# Tuning an antibody against a LytTR family protein

The target is the LytTR family transcriptional regulator DNA-binding domain-containing protein from Brochothrix thermosphacta.

Target sequence: MSKKIRLPCENILYFEKKRRLVIITTLHEVFSPYLTTTEVLKQLDTSFIQIHRSYIINSRYVINSGNNKVTVTDSHEEIINLPIGRTFQQSVKQKLRRL

Starting antibody Fv, with heavy (HC) and light (LC) chains each numbered sequentially: VH: EVQLVESGGGLVQPGGSLRLSCAASGFTFSDSWMNWVRQAPGKGLEWVGEIKTKPNDYTTHYAESVKGRFTISRDDSKNSLYLQMNSLKTEDTAVYYCARGNQPYISLGGDPDDDFPWGQGTTVTVSS VL: DIVMTQTPLSLSVTPGQPASISCKSSQSLGKGYVPTQLNWVLQKPGQSPQRLIYEVSNRDSGVPDRFSGSGSGTDFTLKISRVEAEDVGVYYCMQSLNLLTFGQGTKLEIK

Backbone model:
Amino acid sequence: MSKKIRLPCENILYFEKKRRLVIITTLHEVFSPYLTTTEVLKQLDTSFIQIHRSYIINSRYVINSGNNKVTVTDSHEEIINLPIGRTFQQSVKQKLRRL
Amino acid sequence: EVQLVESGGGLVQPGGSLRLSCAASGFTFSDSWMNWVRQAPGKGLEWVGEIKTKPNDYTTHYAESVKGRFTISRDDSKNSLYLQMNSLKTEDTAVYYCARGNQPYISLGGDPDDDFPWGQGTTVTVSS
Amino acid sequence: DIVMTQTPLSLSVTPGQPASISCKSSQSLGKGYVPTQLNWVLQKPGQSPQRLIYEVSNRDSGVPDRFSGSGSGTDFTLKISRVEAEDVGVYYCMQSLNLLTFGQGTKLEIK
């Protein structure tokens, strides 16, 4: 991949952390770069919320949240349910209420 | 590659109205925040306003000098940005440029993207 | 909003000599992890503006290495190590952290 890809944060639905990969699901497509969570977090705004040790969501796309899950949508087609980790439940509840 | 072409400028009397257009190509227009910037004859660059994208509900912001008189809009299906100018004053005389906005992004691979050209602008003259 | 102040507003330089332009912002242009959003823009006579430097010190493609940017926080500098005739124009600093705002411009002339 010789050309730079510029991925607007506002187009990102959520991140999933897998060892050396961060899977990035966007409005248009999915990317699987070799990045660290630290590198990703350095570029995110306050709309992004870590809900699980493996998941960071964009609150712009949240349509529902329950006790153990958050539901995000890619605007038209897919509903995606992601788990809330036990240690994240309190912070997620607070952050989603304020938004 | 990236190209911005402004049009719609002209001569208009104070109190009149004019609509400027900006045609965009070479990038995903619907993903980009956009700005209008102007330059009065012999003066510096002045930001006029911005419009964000659909995920931001197309929110707009304006310089105080134009607030209430100018309206920025966009048509993502036509890759076009617009500036509706009402209640024009002689101090609105300027060359008007459209420009891509700076927005948060994640870079994947390659060198940083440095493709932020300005168009040639369109001239608005407001005189009695 | 963020006010940008340039000094000097006018600069007359003998060819081959260095030039330096200062830019101060009313607020820090760094925010958390975001690279400092300070840019330098040149408008040559009769032309549209063009960006020279982004994120304080990164030269755009095709910009000669005699141009260098530096600074942090609220204080920034553009230097031209050896001014050439083609460098004539008006130089603007521009912040892009919150909206866009420009310095007043520095007119560089050859003398």
């Amino acid at each position: 991949m010789s050309k730079k890809i510029r991925l607007p944060c506002e187009n990102i639905l959520y991140f999933e952390k897998k060892r050396r990969l961060v899977i990035i699901t966007t409005l248009h497509e999915v990317f699987s770069p070799y990045l660290t969570t630290t590198e990703v977090l350095k570029q995110l705004d306050t709309s992004f919320i870590q809900i699980h040790r493996s998941y960071i969501i964009n609150s712009r796309y949240v349509i529902n949240s329950g006790n153990n899950k958050v539901t995000v949508t890619d605007s038209h087609e897919e509903i995606i349910n992601l788990p809330i980790g036990r240690t994240f439940q309190q912070s997620v509840k607070q952050k989603l209420r304020r938004l | 590659e990236v190209q911005l072409v402004e049009s719609g400028g002209g001569l208009v009397q104070p109190g009149g109205s004019l609509r400027l257009s900006c045609a965009a190509s070479g990038f995903t227009f619907s993903d980009s925040w956009m700005n209008w910037v102007r330059q009065a004859p012999g003066k510096g660059l002045e930001w006029v306003g911005e419009i964000k994208t659909k995920p931001n509900d197309y929110t707009t912001h304006y310089a105080e000098s134009v607030k209430g008189r100018f309206t920025i809009s966009r048509d993502d299906s036509k890759n076009s940005l617009y500036l509706q100018m009402n209640s024009l004053k002689t101090e609105d005389t300027a060359v008007y440029y459209c420009a891509r906005g700076n927005q948060p992004y994640i870079s994947l691979g390659g060198d940083p993207d440095d493709d932020f050209p300005w168009g040639q602008g369109t001239t608005v003259t407001v005189s009695s | 909003d963020i006010v940008m102040t340039q000094t000097p507003l006018s600069l007359s330089v003998t060819p081959g000599q260095p030039a330096s332009i200062s830019c101060k912002s009313s607020q820090s242009l760094g925010k958390g992890y975001v690279p400092t959003q300070l840019n330098w823009v040149l408008q040559k006579p009769g032309q549209s503006p063009q960006r020279l430097i982004y994120e304080v010190s990164n030269r755009d493609s095709g910009v000669p290495d005699r141009f260098s940017g530096s600074g942090s926080g609220t204080d920034f500098t553009l230097k031209i190590s050896r001014v050439e005739a083609e460098d004539v124009g008006v130089y603007y600093c521009m912040q892009s952290l919150n909206l866009l705002t420009f310095g007043q411009g520095t007119k560089l002339e050859i003398k």

All structures and shifts in binding described here are computed predictions, not measurements.

## 1. HC Asn56→Lys

Q: HC Asn56, in CDR-H2, hydrogen-bonds to target Glu10. What happens with a positively charged lysine?

A: Predicted affinity holds steady, so the starting design remains the running best. Lysine rests against Glu10 without a salt bridge, and that packing may offset the lost hydrogen bond.

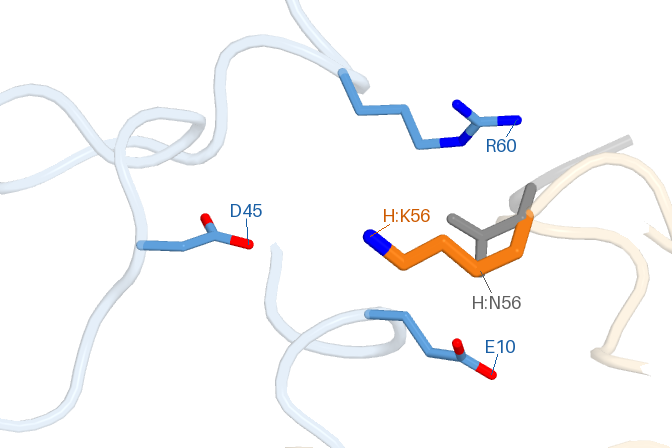
HC Asn56→Lys, with the old side chain in gray, the new one in orange, and target Glu10, Asp45 and Arg60 in blue. In every panel, a dashed line is a polar contact in that particular model; some don't hold up in repeat predictions, and the text doesn't count them.

## 2. HC Pro112→Tyr

Q: HC Pro112, in CDR-H3, only grazes target Lys4. How does a larger tyrosine fare?

A: The calculation has no real preference, and proline stays. Tyrosine lies against target Arg6, a contact that apparently adds little.

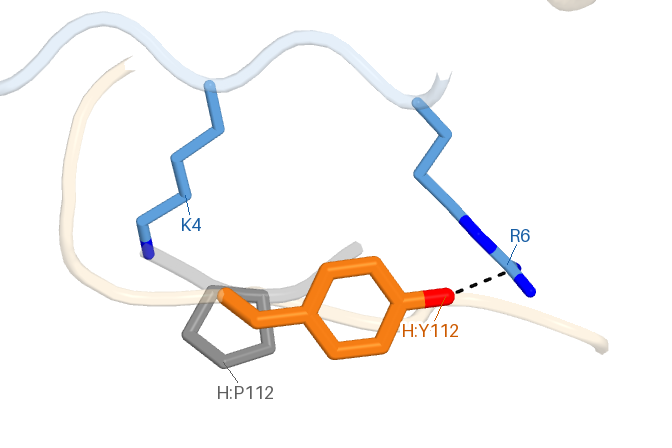
HC Pro112→Tyr beside target Lys4 and Arg6.

## 3. LC Tyr33→Phe

Q: LC Tyr33, in CDR-L1, leans on target Lys42. What does removing its hydroxyl do?

A: The predicted effect is neutral, and the change is not kept. Phenylalanine meets Lys42 too, suggesting that the ring is enough for this contact.

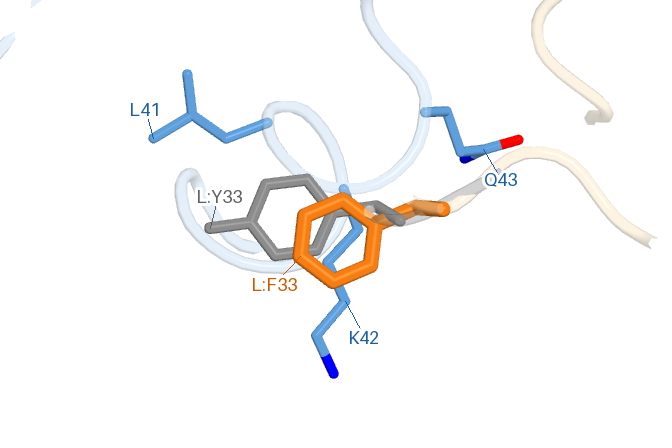
LC Tyr33→Phe with target Leu41, Lys42 and Gln43.

## 4. HC Thr53→Ile

Q: HC Thr53, in CDR-H2, forms a hydrogen bond with target Glu10. What if it becomes isoleucine, also branched but nonpolar?

A: Predicted affinity falls sharply, and the complex cannot be modelled reliably. Isoleucine has no hydroxyl, so it probably leaves a charged carboxylate facing a greasy group in place of a bonding partner.

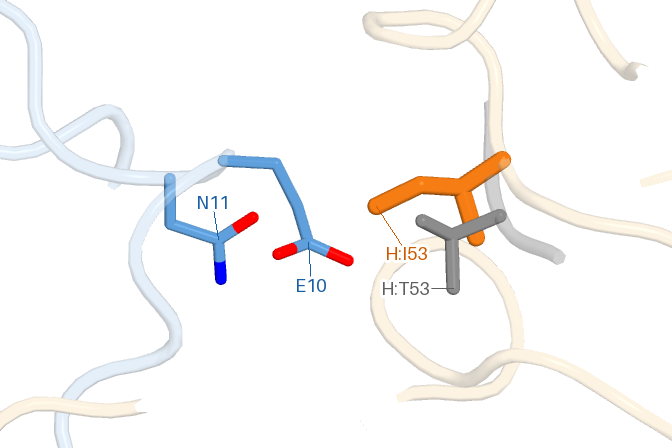
HC Thr53→Ile near target Glu10 and Asn11.

## 5. HC Asn56→Tyr

Q: What happens when an aromatic tyrosine replaces HC Asn56, another hydrogen-bond partner of target Glu10?

A: This candidate is expected to be a much weaker binder. There is no dependable structure to inspect, but since flexible lysine is tolerated, the rigid ring may be too hard to accommodate.

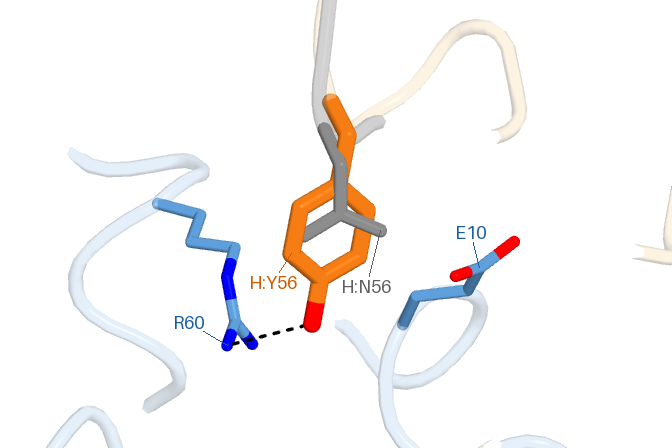
HC Asn56→Tyr with target Glu10 and Arg60.

## 6. HC Pro55→Arg

Q: HC Pro55, in CDR-H2, sits against target Glu10. How does a long, positive arginine compare?

A: It is predicted to bind worse. Arginine packs and hydrogen-bonds with target Tyr61 instead. Elsewhere, HC Ile106 picks up target Ile12, while HC Asp31 loses its hydrogen bond to target His28. The new contacts seem not to repay those given up.

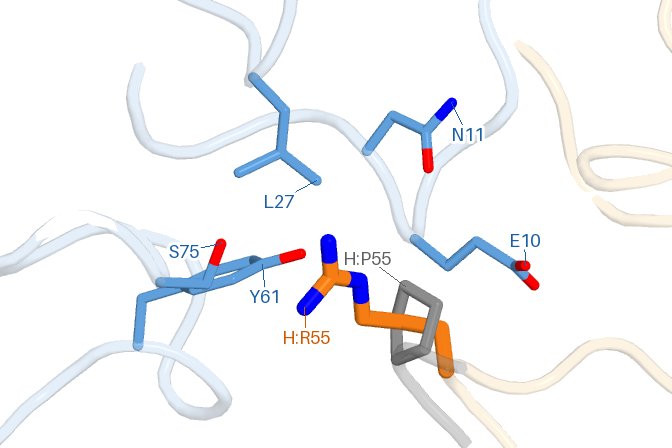
HC Pro55→Arg among target Glu10, Asn11 and Tyr61.

## 7. HC Ile106→Ser

Q: HC Ile106, in CDR-H3, pairs its backbone with target Leu7 and nestles against target Phe15, Gln43 and Leu44. What does a small, polar serine do here?

A: The calculation strongly disfavors it and yields no trustworthy binding arrangement. Serine could still make the backbone bond in principle, so the likely cost is leaving a largely hydrophobic pocket unfilled.

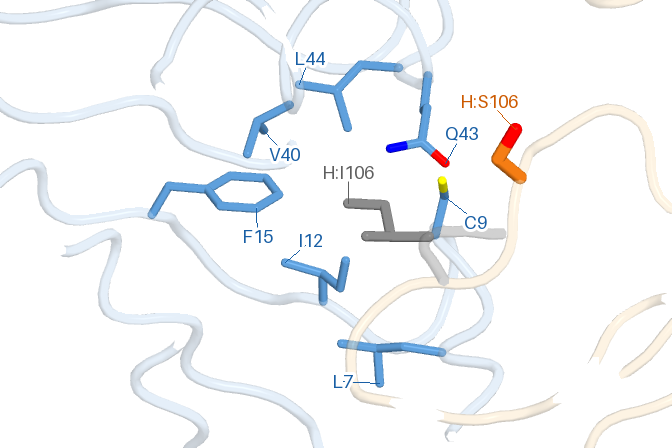
HC Ile106→Ser, overlaid on the earlier design's pose, with target Leu7, Phe15, Gln43 and Leu44.

## 8. HC Tyr105→Asp

Q: HC Tyr105, in CDR-H3, lies against target Arg6. What comes of trading its ring for a negative charge?

A: The predicted effect is strongly negative, and the antibody's placement becomes uncertain. Although aspartate complements arginine in charge, this position probably depends on the ring's broad packing surface.

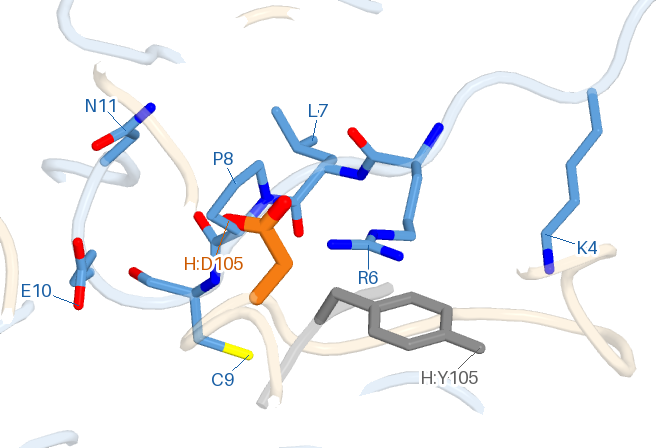
HC Tyr105→Asp, overlaid on the earlier design's pose, near target Arg6, Leu7 and Pro8.

## 9. HC Pro55→Tyr

Q: HC Pro55 presses its compact ring against target Glu10. How does tyrosine's aromatic ring compare?

A: Predicted affinity drops steeply. No reliable complex emerges, so the cause is uncertain, but the added bulk may crowd the loop around Glu10.

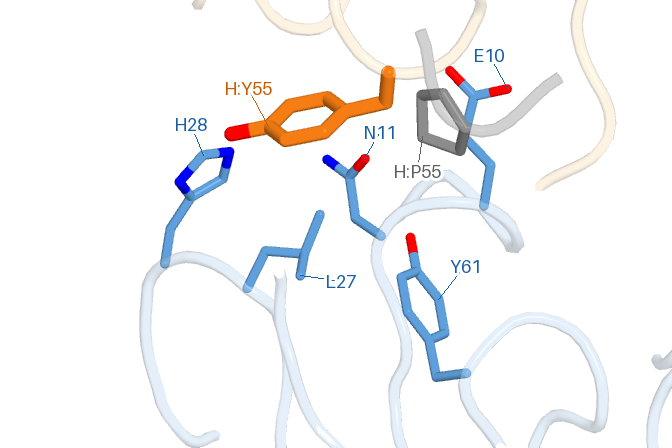
HC Pro55→Tyr with target Glu10, Leu27, His28 and Tyr61.

## 10. HC Pro104→Ile

Q: HC Pro104, in CDR-H3, touches target Cys9 and shares a backbone hydrogen bond with it. What if isoleucine takes over?

A: The candidate is predicted to bind far worse, with no convincing docked structure. Proline restricts the backbone and may hold the loop in the shape needed to pair with the target.

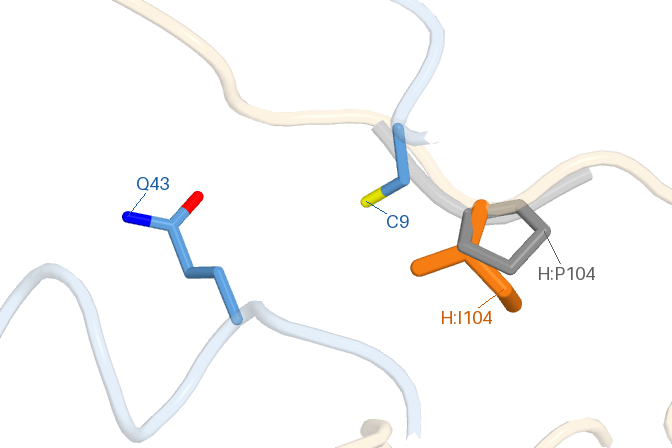
HC Pro104→Ile beside target Cys9 and Gln43.

## 11. HC Pro55→Ser

Q: What happens if HC Pro55, which rests on target Glu10, becomes a small serine?

A: The calculation disfavors it. Serine only brushes target Glu10, Asn11 and Tyr61, though HC Ile106 gains contact with target Ile12. Lost nonpolar packing on Glu10 is a plausible cause.

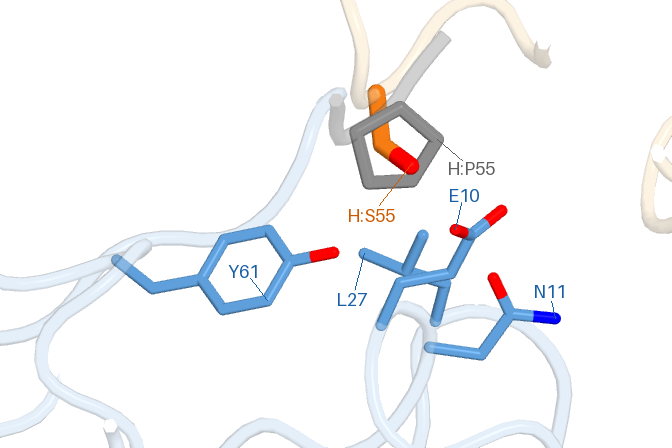
HC Pro55→Ser near target Glu10, Asn11 and Tyr61.

## 12. HC Asn56→Ser

Q: HC Asn56 offers target Glu10 a hydrogen bond. How does the shorter serine fare?

A: Predicted affinity rises, and this candidate becomes the running best. Serine keeps the bond to Glu10. A compact donor may fit more easily, though the contacts alone do not explain the gain.

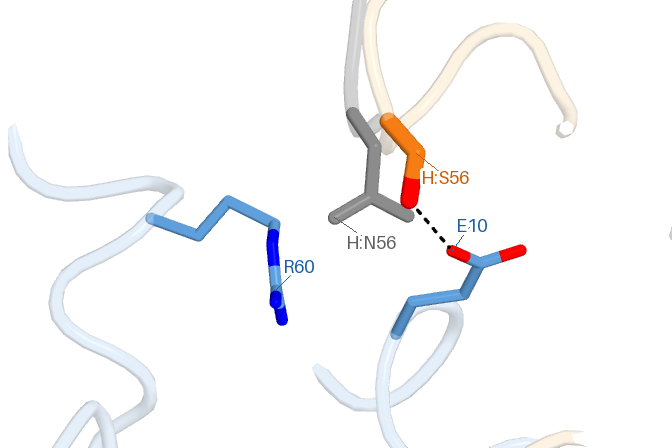
HC Asn56→Ser with target Glu10 and Arg60.

## 13. LC Tyr54→Leu

Q: LC Tyr54, in the framework, has no lasting contact with the target. What does leucine do there?

A: Predicted binding is essentially unchanged, so tyrosine stays. Leucine does not engage the target either, which probably explains the indifference.

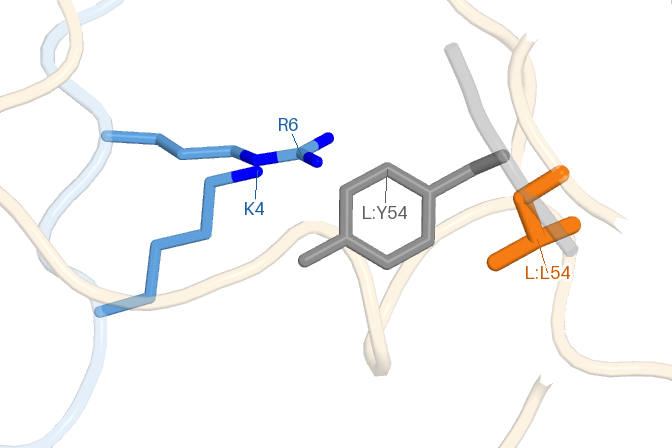
LC Tyr54→Leu with target Lys4 and Arg6.

## 14. HC Ser107→Tyr

Q: HC Ser107, in CDR-H3, lightly touches target Lys4, Ile5 and Gln43. What follows from enlarging it to tyrosine?

A: It is predicted to bind about as well, and serine is retained. Tyrosine packs against target Lys4 and Arg6 and makes a backbone hydrogen bond to Gln43, while HC Asp114 settles against Arg6. The extra contacts bring no evident benefit.

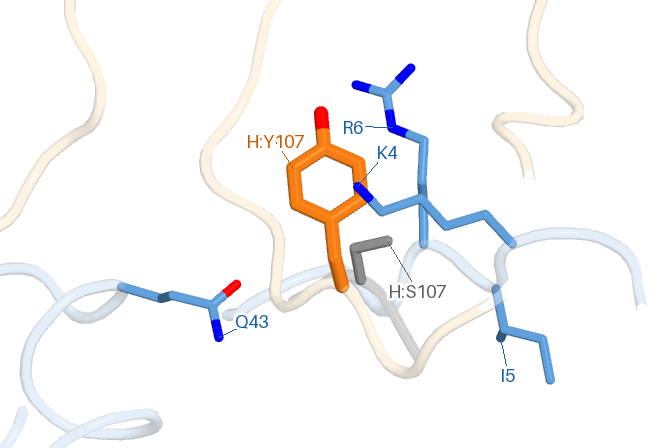
HC Ser107→Tyr among target Lys4, Ile5, Arg6 and Gln43.

## 15. HC Pro55→Ala

Q: HC Pro55, now next to HC Ser56, still contacts target Glu10. How does alanine compare?

A: The calculation rates them about equally, so proline stays. Alanine keeps the Glu10 packing, and its backbone hydrogen-bonds to target Arg60. A small nonpolar residue seems sufficient, although the other replacements were made alongside HC Asn56.

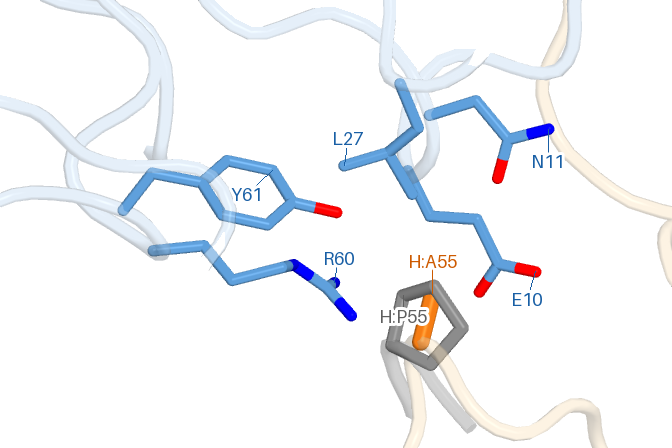
HC Pro55→Ala near target Glu10, Arg60 and Tyr61.

## 16. HC Asp31→Thr

Q: HC Asp31, in CDR-H1, hydrogen-bonds to target Asn11 and His28. What happens with an uncharged threonine?

A: A weaker binder is expected, so aspartate remains. Threonine loses those bonds and only skims target Glu10 and Asn11. HC Gly110 gains a backbone bond with target Lys4, and LC Tyr33 reaches target Glu39 and Gln43, but these apparently cannot compensate.

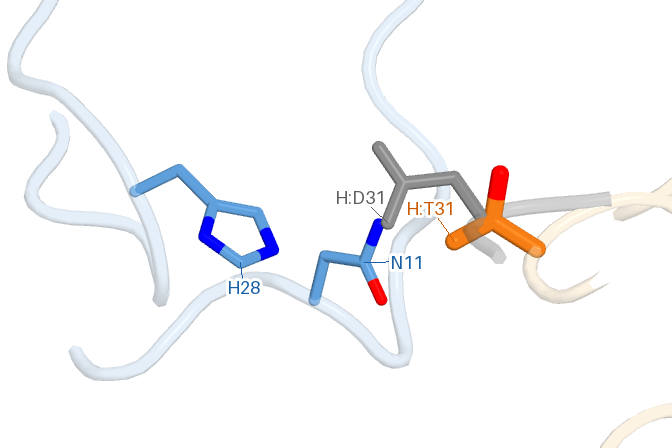
HC Asp31→Thr beside target Asn11 and His28.

## 17. HC Ile106→Tyr

Q: In the running best, HC Ile106 bonds to the backbone of target Leu7 and contacts target Cys9, Ile12, Gln43 and Leu44. What does tyrosine do in this pocket?

A: It is predicted to bind better and joins HC Ser56 in the running best. Tyrosine gives up Cys9, keeps the other contacts, and adds target Phe15, Ile24, Leu35 and Val40. It probably fills the hydrophobic pocket more fully, consistent with serine's poor showing here.

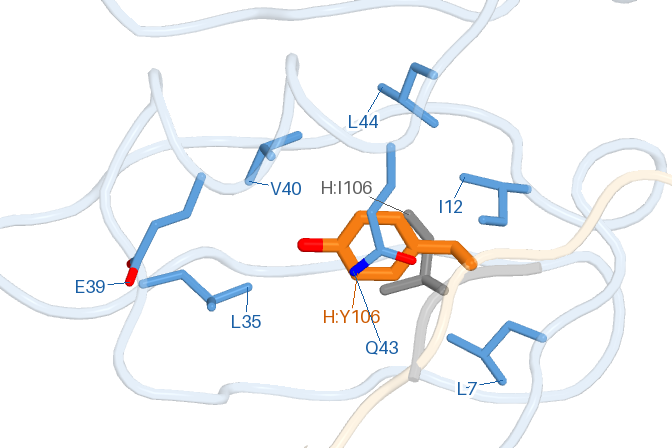
HC Ile106→Tyr among target Leu7, Ile12, Leu35, Val40, Gln43 and Leu44.

## 18. HC Asp114→Glu

Q: HC Asp114, in CDR-H3, rests against target Arg6 and forms a salt bridge with it. What if the acid is one carbon longer?

A: The predicted effect is positive, and the change is kept. Glutamate itself hardly meets Arg6, and HC Asp111 forms the salt bridge instead. The benefit may therefore be indirect, through a rearrangement of the loop.

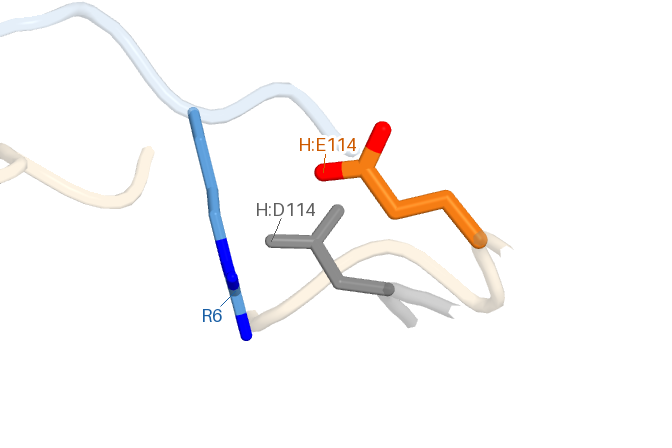
HC Asp114→Glu with target Arg6.

## What this target wants from a binder

The overall best design carries HC Asn56→Ser/Ile106→Tyr/Asp114→Glu. It is predicted to bind far better than the starting antibody, and its interface is modelled with confidence.

Final sequence: VH: EVQLVESGGGLVQPGGSLRLSCAASGFTFSDSWMNWVRQAPGKGLEWVGEIKTKPSDYTTHYAESVKGRFTISRDDSKNSLYLQMNSLKTEDTAVYYCARGNQPYYSLGGDPDEDFPWGQGTTVTVSS VL: DIVMTQTPLSLSVTPGQPASISCKSSQSLGKGYVPTQLNWVLQKPGQSPQRLIYEVSNRDSGVPDRFSGSGSGTDFTLKISRVEAEDVGVYYCMQSLNLLTFGQGTKLEIK

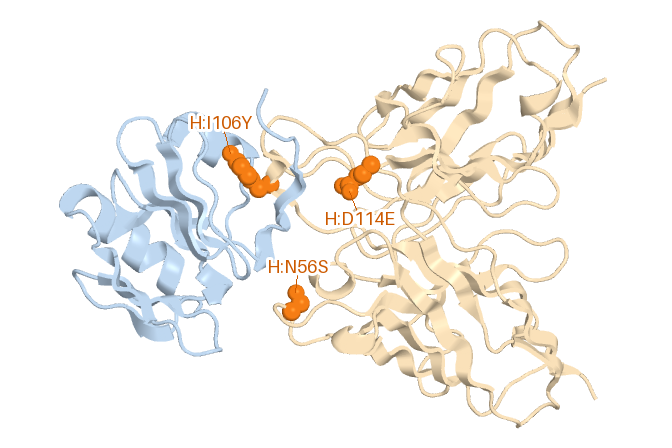
The whole final complex, with the target in pale blue, the antibody in pale orange and the changed side chains as orange spheres.

The predictions favor a CDR-H3 that pairs backbone to backbone with the target, joining HC Pro104, Tyr106 and Leu108 to target Cys9, Leu7 and Ile5. Along this stretch they prefer proline at HC 104, a ring at HC 105 against target Arg6, and a large side chain at HC 106 for the hydrophobic pocket, with tyrosine ahead of isoleucine. Glutamate is favored at HC 114, with HC Asp111 supplying the charge partner for Arg6.

Around target Glu10, the predictions favor a close, polar fit: hydrogen bonds from HC Trp33 and Gln103, small hydroxyl-bearing residues at HC 53 and 56, and proline or alanine at HC 55. Nearby, they prefer aspartate at HC 31 for target Asn11 and His28.

They disfavor aromatic bulk at HC 55 or 56, arginine or serine at HC 55, isoleucine at HC 53 or 104, and small polar replacements at HC 105 or 106. Adding tyrosine at HC 107 or 112 creates contacts but leaves predicted affinity about the same.